Engineer: The target is a CsbD family protein from Pseudomonadota.

Target sequence: MNADELKGKWQQLVGKLREQWSKLTDDDWQQVKGNKDQLVGKIKERYGVEKEEVEKQLRDFFNKNKDDHQ

Starting minibinder sequence: SKSRDELLAEAKKYVAEARAYYEIVVEKSPELREVAENILFVINLLEDDLPKVGEELVAAFRNYRNDLKILAEAAQ

The predicted pose of the binder on its target:
């Protein structure tokens, strides 16, 4: 797999991530960039879901989509 | 089979290698920086699972290290 194909696949993954948590605004995504704890906190704030459930959903998301990066 | 200590050492090695490739990408390539940041974000997310490391987690870190290596090679 080359860099252009990786870029496209990662862009698709990020698009799916943003669709799953669409209550997060573009400003929210900028604030949490690269920081898992901030993302979890923002999802908890916007969706009213406890931290442990947010973390489970994030792990389920990446497990569901991991084959897109092989 | 590998012990927990061996799996942990292997996972930490891949994470360290991934971070080194990440730094090359962000230094060398503005257009690949965002993709590298997305990969590092997932690595940071999964590092919280190190206390319960298994072969699946090690493989995930190896795969993300490989993705960043490809980007770093393209950036240079």
């Amino acid at each position: 797999m080359n860099a252009d194909e990786l870029k496209g696949k990662w862009q698709q993954l990020v698009g799916k991530l943003r669709e799953q948590w669409s209550k997060l605004t573009d400003d929210d995504w900028q604030q949490v960039k690269g920081n898992k704890d901030q993302l979890v906190g923002k999802i908890k704030e916007r969706y009213g879901v406890e931290k442990e459930e947010v973390e489970k959903q994030l792990r389920d998301f990446f497990n569901k989509n991991k084959d897109d990066h092989q | 089979s590998k012990s927990r200590d061996e799996l942990l050492a292997e996972a930490k090695k891949y994470v360290a290698e991934a971070r080194a490739y990440y730094e090359i990408v962000v230094e060398k390539s503005p257009e690949l920086r965002e993709v590298a940041e997305n990969i590092l974000f997932v690595i940071n997310l999964l590092e919280d699972d190190l206390p319960k490391v298994g072969e699946e987690l090690v493989a995930a870190f190896r795969n993300y290290r490989n993705d960043l290596k490809i980007l770093a090679e393209a950036a240079q």

Analyst: Every structure and every effect on binding here is a computed prediction, not a measurement.

Engineer: The first round is I to V at position 70 of the binder, where the helix 3 isoleucine rests against the target's N2, A3 and L6. Where does predicted binding stand relative to the starting sequence?

Analyst: Level with it, so the start remains the parent sequence. Valine keeps N2 and L6 but no longer reaches A3, which suggests that contact is dispensable.

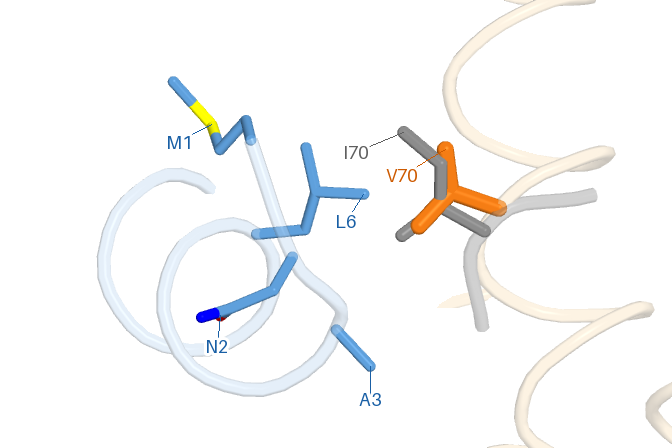
I to V at position 70, with the old side chain gray, the new one orange, and target residues M1, N2, A3 and L6 blue. Throughout, dashed lines are the polar contacts of just the one model drawn; the text goes by what most predictions agree on, which may be fewer bonds.

Engineer: N to T at position 63 replaces a helix 3 asparagine that hydrogen bonds to the target's Q70. Is it predicted to retain, exceed or fall short of the parent's binding?

Analyst: It retains it, and the parent stays. Threonine loses the bond and only grazes the target's H69. A bond to the last residue of a chain, often a mobile one, may be worth little.

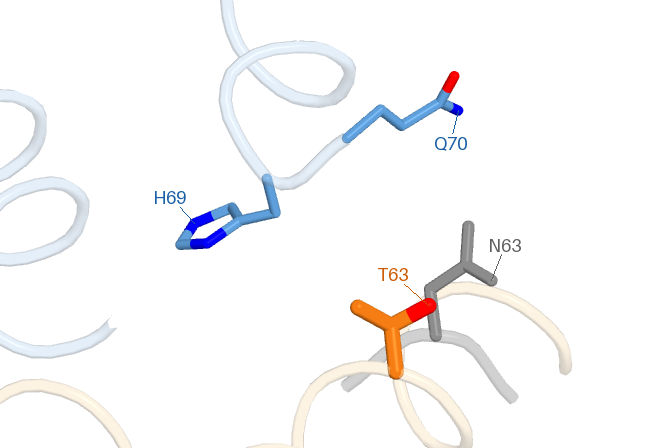
N to T at position 63, with target residues H69 and Q70.

Engineer: E to D at position 56 shortens a helix 3 side chain that forms a salt bridge with the target's K66. Does it bring stronger predicted binding?

Analyst: No, it matches the parent, and E56 stays. Aspartate has the same charge but scarcely reaches K66, so the bridge appears to contribute little here.

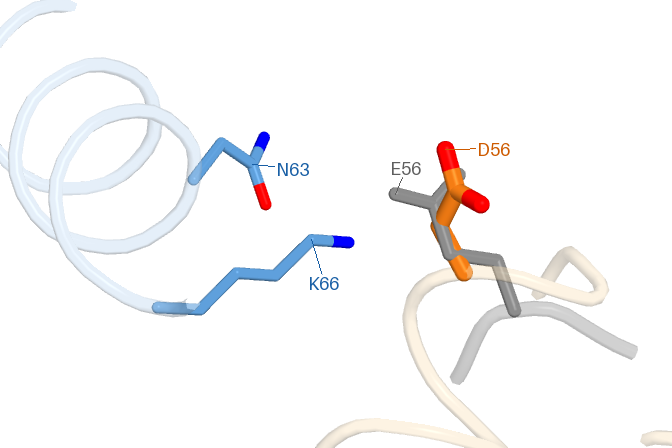
E to D at position 56, with target residues N63 and K66.

Engineer: In the binder's helix 2, F41 lies against the target's G34, N35, K36 and L39. Where does F to L at position 41 stand in predicted binding?

Analyst: Ahead, and it becomes the parent sequence. Leucine keeps G34, K36 and L39 while giving up N35. Elsewhere, binder N38 meets target W10, binder N44 meets target K36, and binder D67 hydrogen bonds to target H69. A smaller hydrophobic side chain probably fits this junction of loop and helix better than a rigid ring, letting its neighbors settle closer.

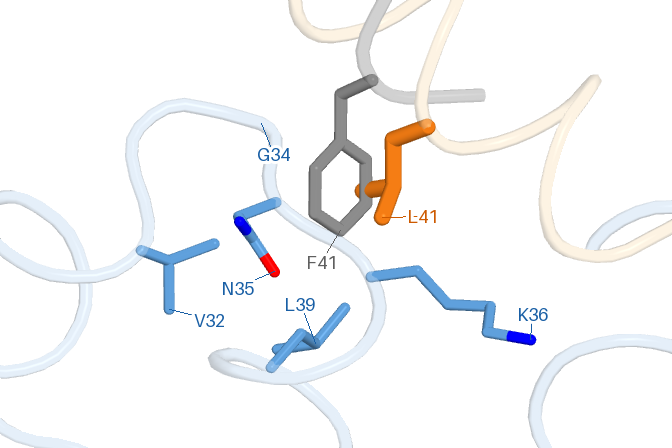
F to L at position 41, with target residues V32, G34, N35, K36 and L39.

Engineer: One helical turn along, L to I at position 45 alters a residue touching the target's K36, L58 and F62. Does modelled binding hold, rise or fall?

Analyst: It rises by a wide margin, and the substitution is carried forward. Isoleucine keeps those partners and adds the target's R59. Binder L32 now reaches target K7, and binder L41 reaches target V32. Binder N44 trades its K36 contact for a hydrogen bond to the target's G34 backbone, while binder N38 and I70 lose target W10 and A3, respectively. Leucine and isoleucine are the same size, so the likely cause is shape: branching nearer the backbone may seat the helix better.

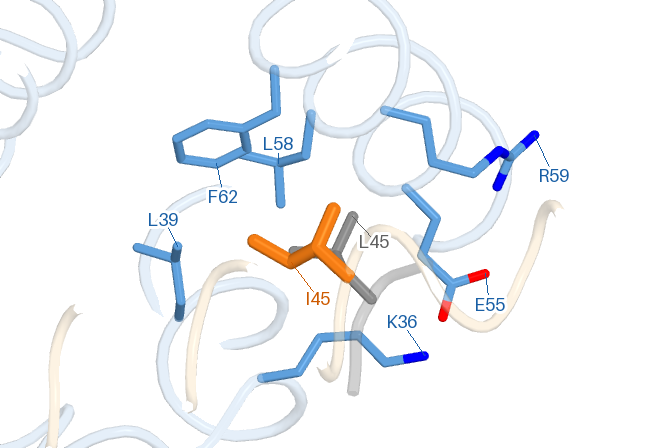
L to I at position 45, with target residues K36, L39, E55, L58, R59 and F62.

Engineer: I to L at position 39 changes a helix 2 residue that leans on the target's W10. Is stronger binding expected?

Analyst: No, predicted binding weakens sharply, and I39 stays. Leucine still touches W10, but the hydrogen bond from binder D67 to that tryptophan disappears. The different branching may disturb how the ring sits between the binder's helices, though the contacts only partly explain so large a drop.

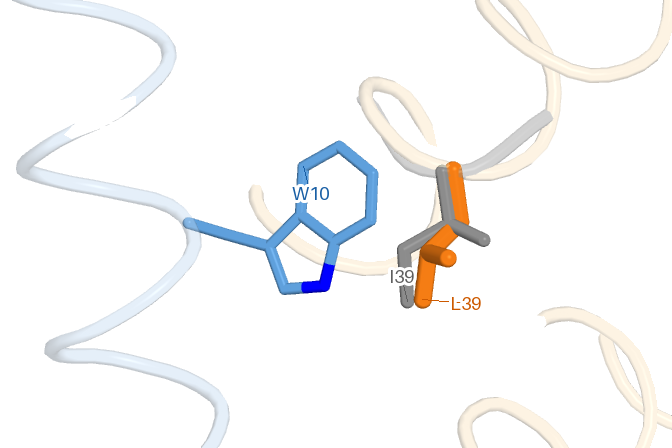
I to L at position 39, with target residue W10.

Engineer: The binder's V35, also in helix 2, sits against the target's K7 and W10. Where do the predictions place V to K at position 35?

Analyst: Far behind the parent, which keeps its valine. Lysine touches K7 but loses W10. The binder's L32, N38 and L41 also lose the target's K7, V14 and V32, respectively. Removing nonpolar cover from the tryptophan while placing a positive charge beside K7 probably loosens this whole stretch.

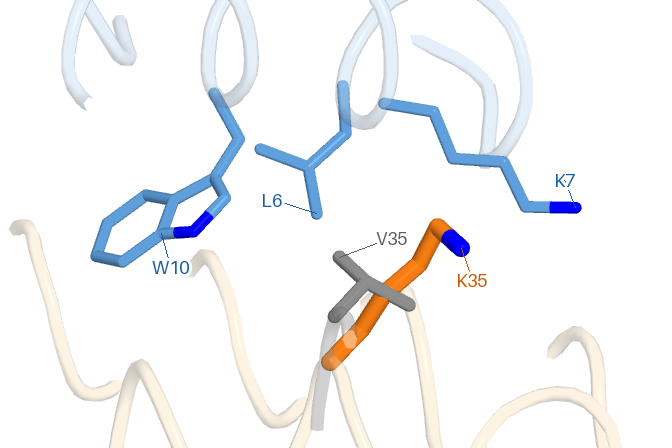
V to K at position 35, with target residues L6, K7 and W10.

Engineer: V to A at position 42 trims a helix 2 residue in contact with the target's W10 and F62. Should it retain, exceed or fall short of the parent's binding?

Analyst: It is predicted to exceed it, and A42 joins L41 and I45 in the parent sequence. Alanine still touches both rings, although salt bridges from binder E31 to target K7 and binder D48 to target R59 are lost. The contacts alone do not explain the gain. Possibly the space by the rings is tight, and a methyl group fills it with less crowding.

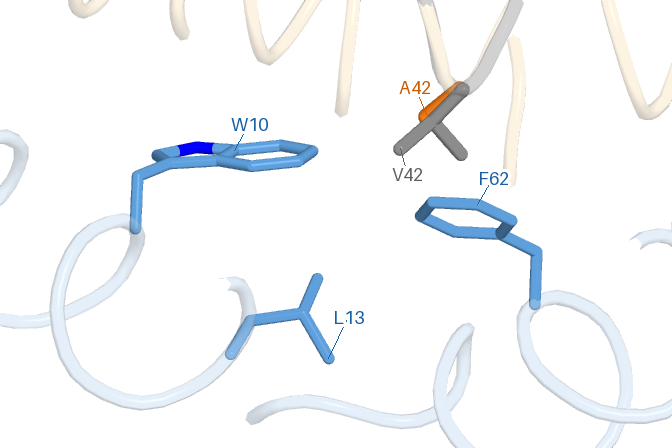
V to A at position 42, with target residues W10, L13 and F62.

Engineer: In helix 3, the binder's L71 meets the target's A3 and L6. Does L to V at position 71 strengthen computed binding?

Analyst: No, it matches the parent, so L71 stays. Valine only brushes L6. Among other shifts, binder L46 and D49 settle against target R59, while binder A42 loses target W10. These changes may offset each other, or this end of the interface may matter little.

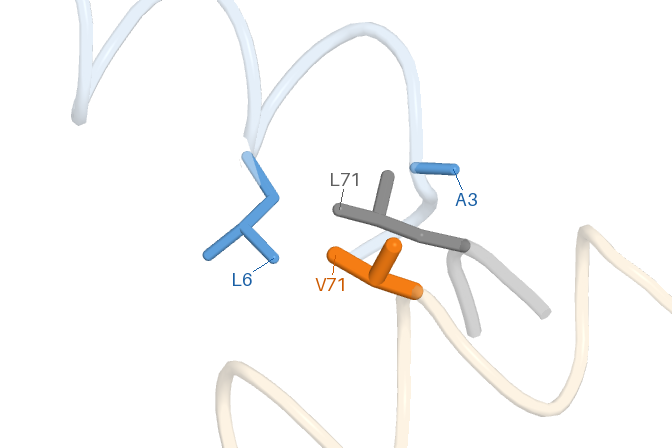
L to V at position 71, with target residues A3 and L6.

Engineer: L to V at position 40 changes a helix 2 residue that just skims the target's G34. Where does that variant stand?

Analyst: Level in predicted binding, and it is not kept. Valine skims G34 too, and binder D48 regains its salt bridge with target R59. Position 40 probably makes too little contact for this size change to register.

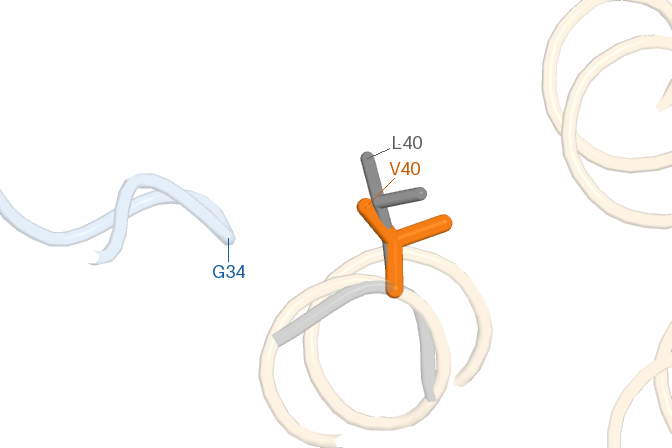
L to V at position 40, with target residue G34.

Engineer: The binder's L57, in helix 3, has no consistent contact with the target. With L to S at position 57, does expected binding hold, rise or fall?

Analyst: It holds, and the parent is unchanged. Serine hydrogen bonds to the target's N63, but other contacts reshuffle, including loss of the bond from binder N44 to target G34. A new hydrogen bond may gain little when both partners could bond to water instead.

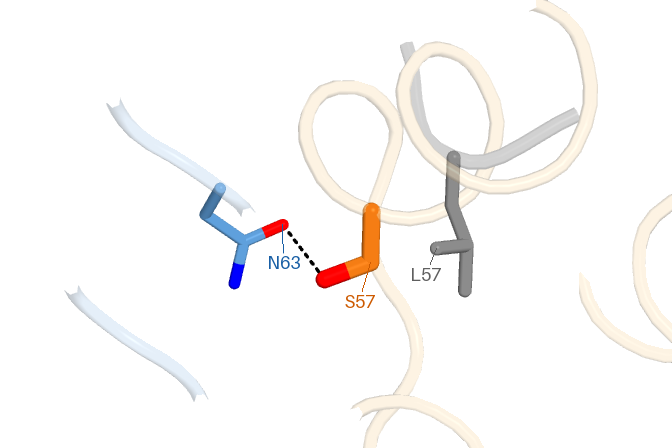
L to S at position 57, with target residue N63.

Engineer: In this parent, the binder's own N63 has no lasting target contact. Does N to G at position 63 bring stronger predicted binding?

Analyst: No, it is about the same, and asparagine stays. Glycine finds no partner either. Salt bridges from binder E31 to target K7 and binder D48 to target R59 return without evident benefit, suggesting they are secondary.

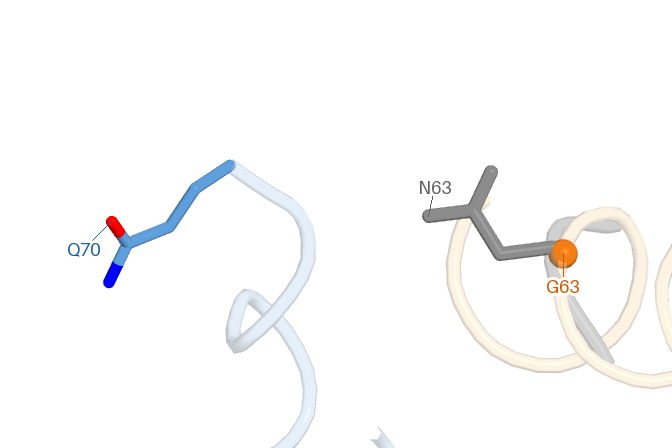
N to G at position 63, with target residue Q70.

Engineer: I to E at position 45 replaces the isoleucine lying against the target's K36, L58, R59 and F62. Where does it stand in modelled binding?

Analyst: Far behind, so I45 stays. The prediction cannot place this variant reliably, which leaves its contacts unknown. Although K36 and R59 are positive, glutamate would probably have to bury its charge against L58 and F62, while also giving up isoleucine's nonpolar packing.

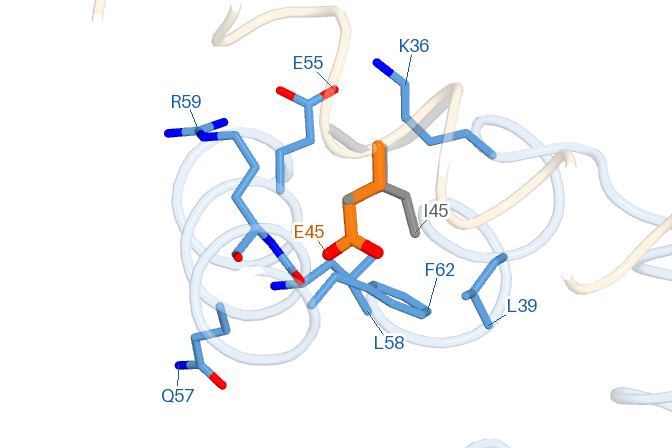
I to E at position 45, laid onto the parent's pose, with target residues including K36, L58, R59 and F62.

Engineer: The binder's L41 nestles among the target's V32, G34, K36 and L39. Is L to S at position 41 predicted to retain, exceed or fall short of the parent's binding?

Analyst: It falls far short, and leucine stays. Serine makes only faint contact with G34. The binder's E37, N38 and A42 lose the target's K33, V14 and W10, respectively, despite some gains elsewhere. Together with the phenylalanine result, this suggests a site suited to a medium hydrophobic side chain, with serine too small and polar to fill it.

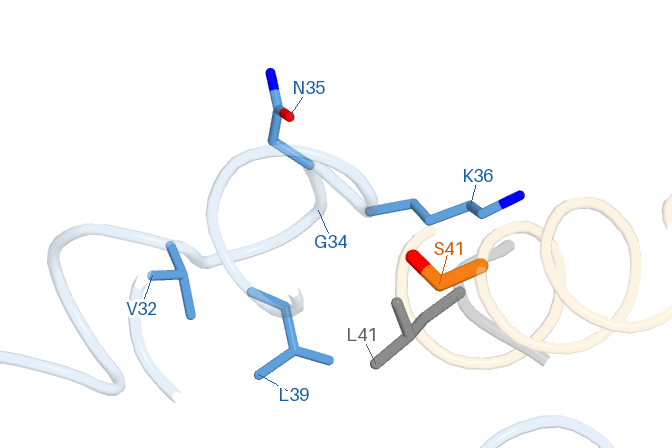
L to S at position 41, with target residues V32, G34, N35, K36 and L39.

Engineer: In helix 2, the binder's D48 forms a salt bridge with target K36, touches target R59 and lies near the like charge of target E55. Does D to L at position 48 strengthen predicted binding?

Analyst: No, it matches the parent, and D48 stays. Leucine lies against K36, E55 and R59, and binder E31 pairs with target K7 again. Added packing and relief from repulsion may roughly repay the lost bridge.

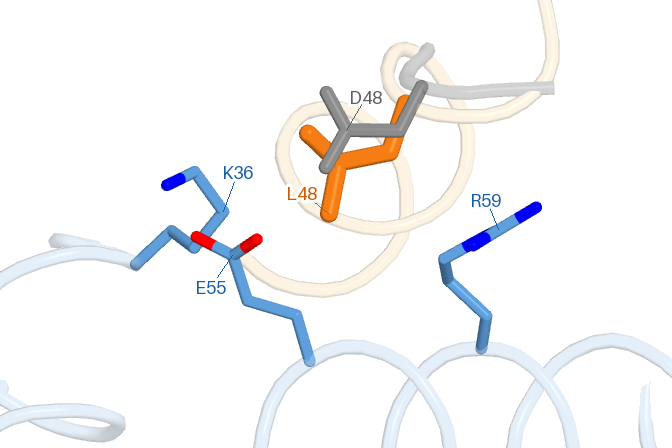
D to L at position 48, with target residues K36, E55 and R59.

Engineer: This round applies E to D at position 56 to the current parent, where glutamate still forms a salt bridge with the target's K66. Where does it stand?

Analyst: Level again in predicted binding, and E56 remains. This time aspartate rests against K66 and keeps the bridge, while binder Y64 gains target H69. A similar outcome with and without the bridge suggests that it is not decisive.

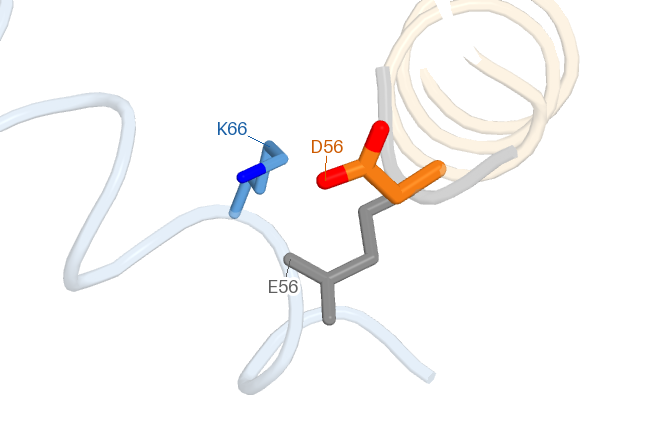
E to D at position 56, with target residue K66.

Engineer: N to D at position 38 puts a charge on a helix 2 residue touching the target's V14. Does computed binding hold, rise or fall?

Analyst: It holds, and N38 stays. Aspartate has nearly the same shape and keeps the V14 contact, presumably with its charge still exposed to water.

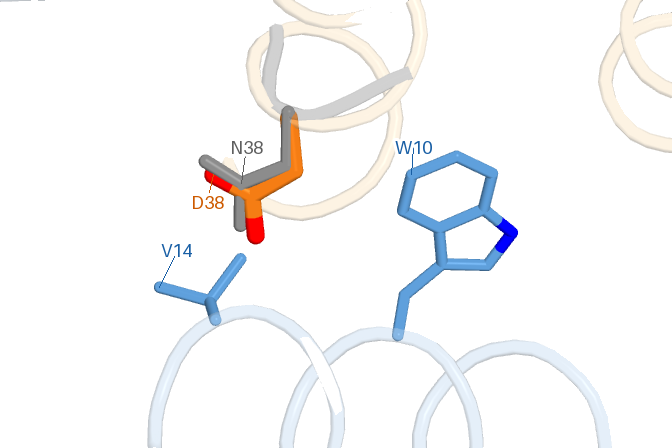
N to D at position 38, with target residues W10 and V14.

Engineer: Which sequence comes out best overall?

Analyst: The one combining F to L at position 41, V to A at position 42 and L to I at position 45. It is predicted to bind far better than the start, with a confidently modelled interface.

Final sequence: SKSRDELLAEAKKYVAEARAYYEIVVEKSPELREVAENILLAINILEDDLPKVGEELVAAFRNYRNDLKILAEAAQ

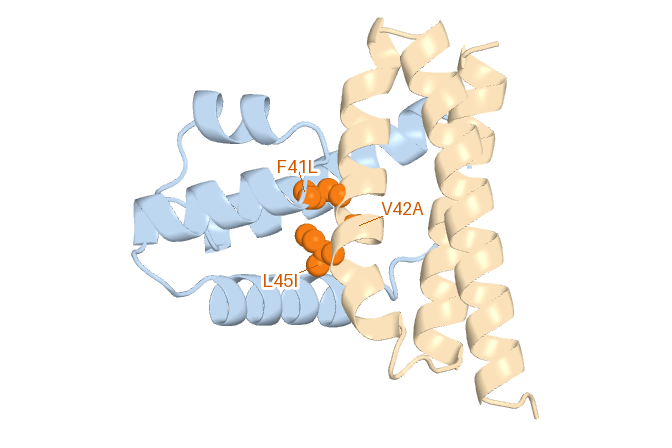
The final complex, with the target pale blue, the binder pale orange, and the changed binder side chains L41, A42 and I45 as orange spheres.

Engineer: What does this target want from a binder?

Analyst: The predictions favor a closely fitted nonpolar face on binder helix 2. V35 and I39, both branched near the backbone, cover the target's W10, and a small alanine at 42 meets target W10 and F62. A medium hydrophobic leucine at 41 suits the site by target V32, G34 and L39, while isoleucine at 45 suits target L58 and F62 and the flanking K36 and R59.

They disfavor lysine at 35, glutamate at 45 and serine at 41, as well as the extra bulk of phenylalanine at 41 or valine at 42. Leucine is a poor stand-in for isoleucine at both 39 and 45. The substitutions at binder positions 38, 40 and 48 and along helix 3 leave predicted binding about the same, so the predictions put the size and branching of the central nonpolar residues ahead of extra polar contacts around them.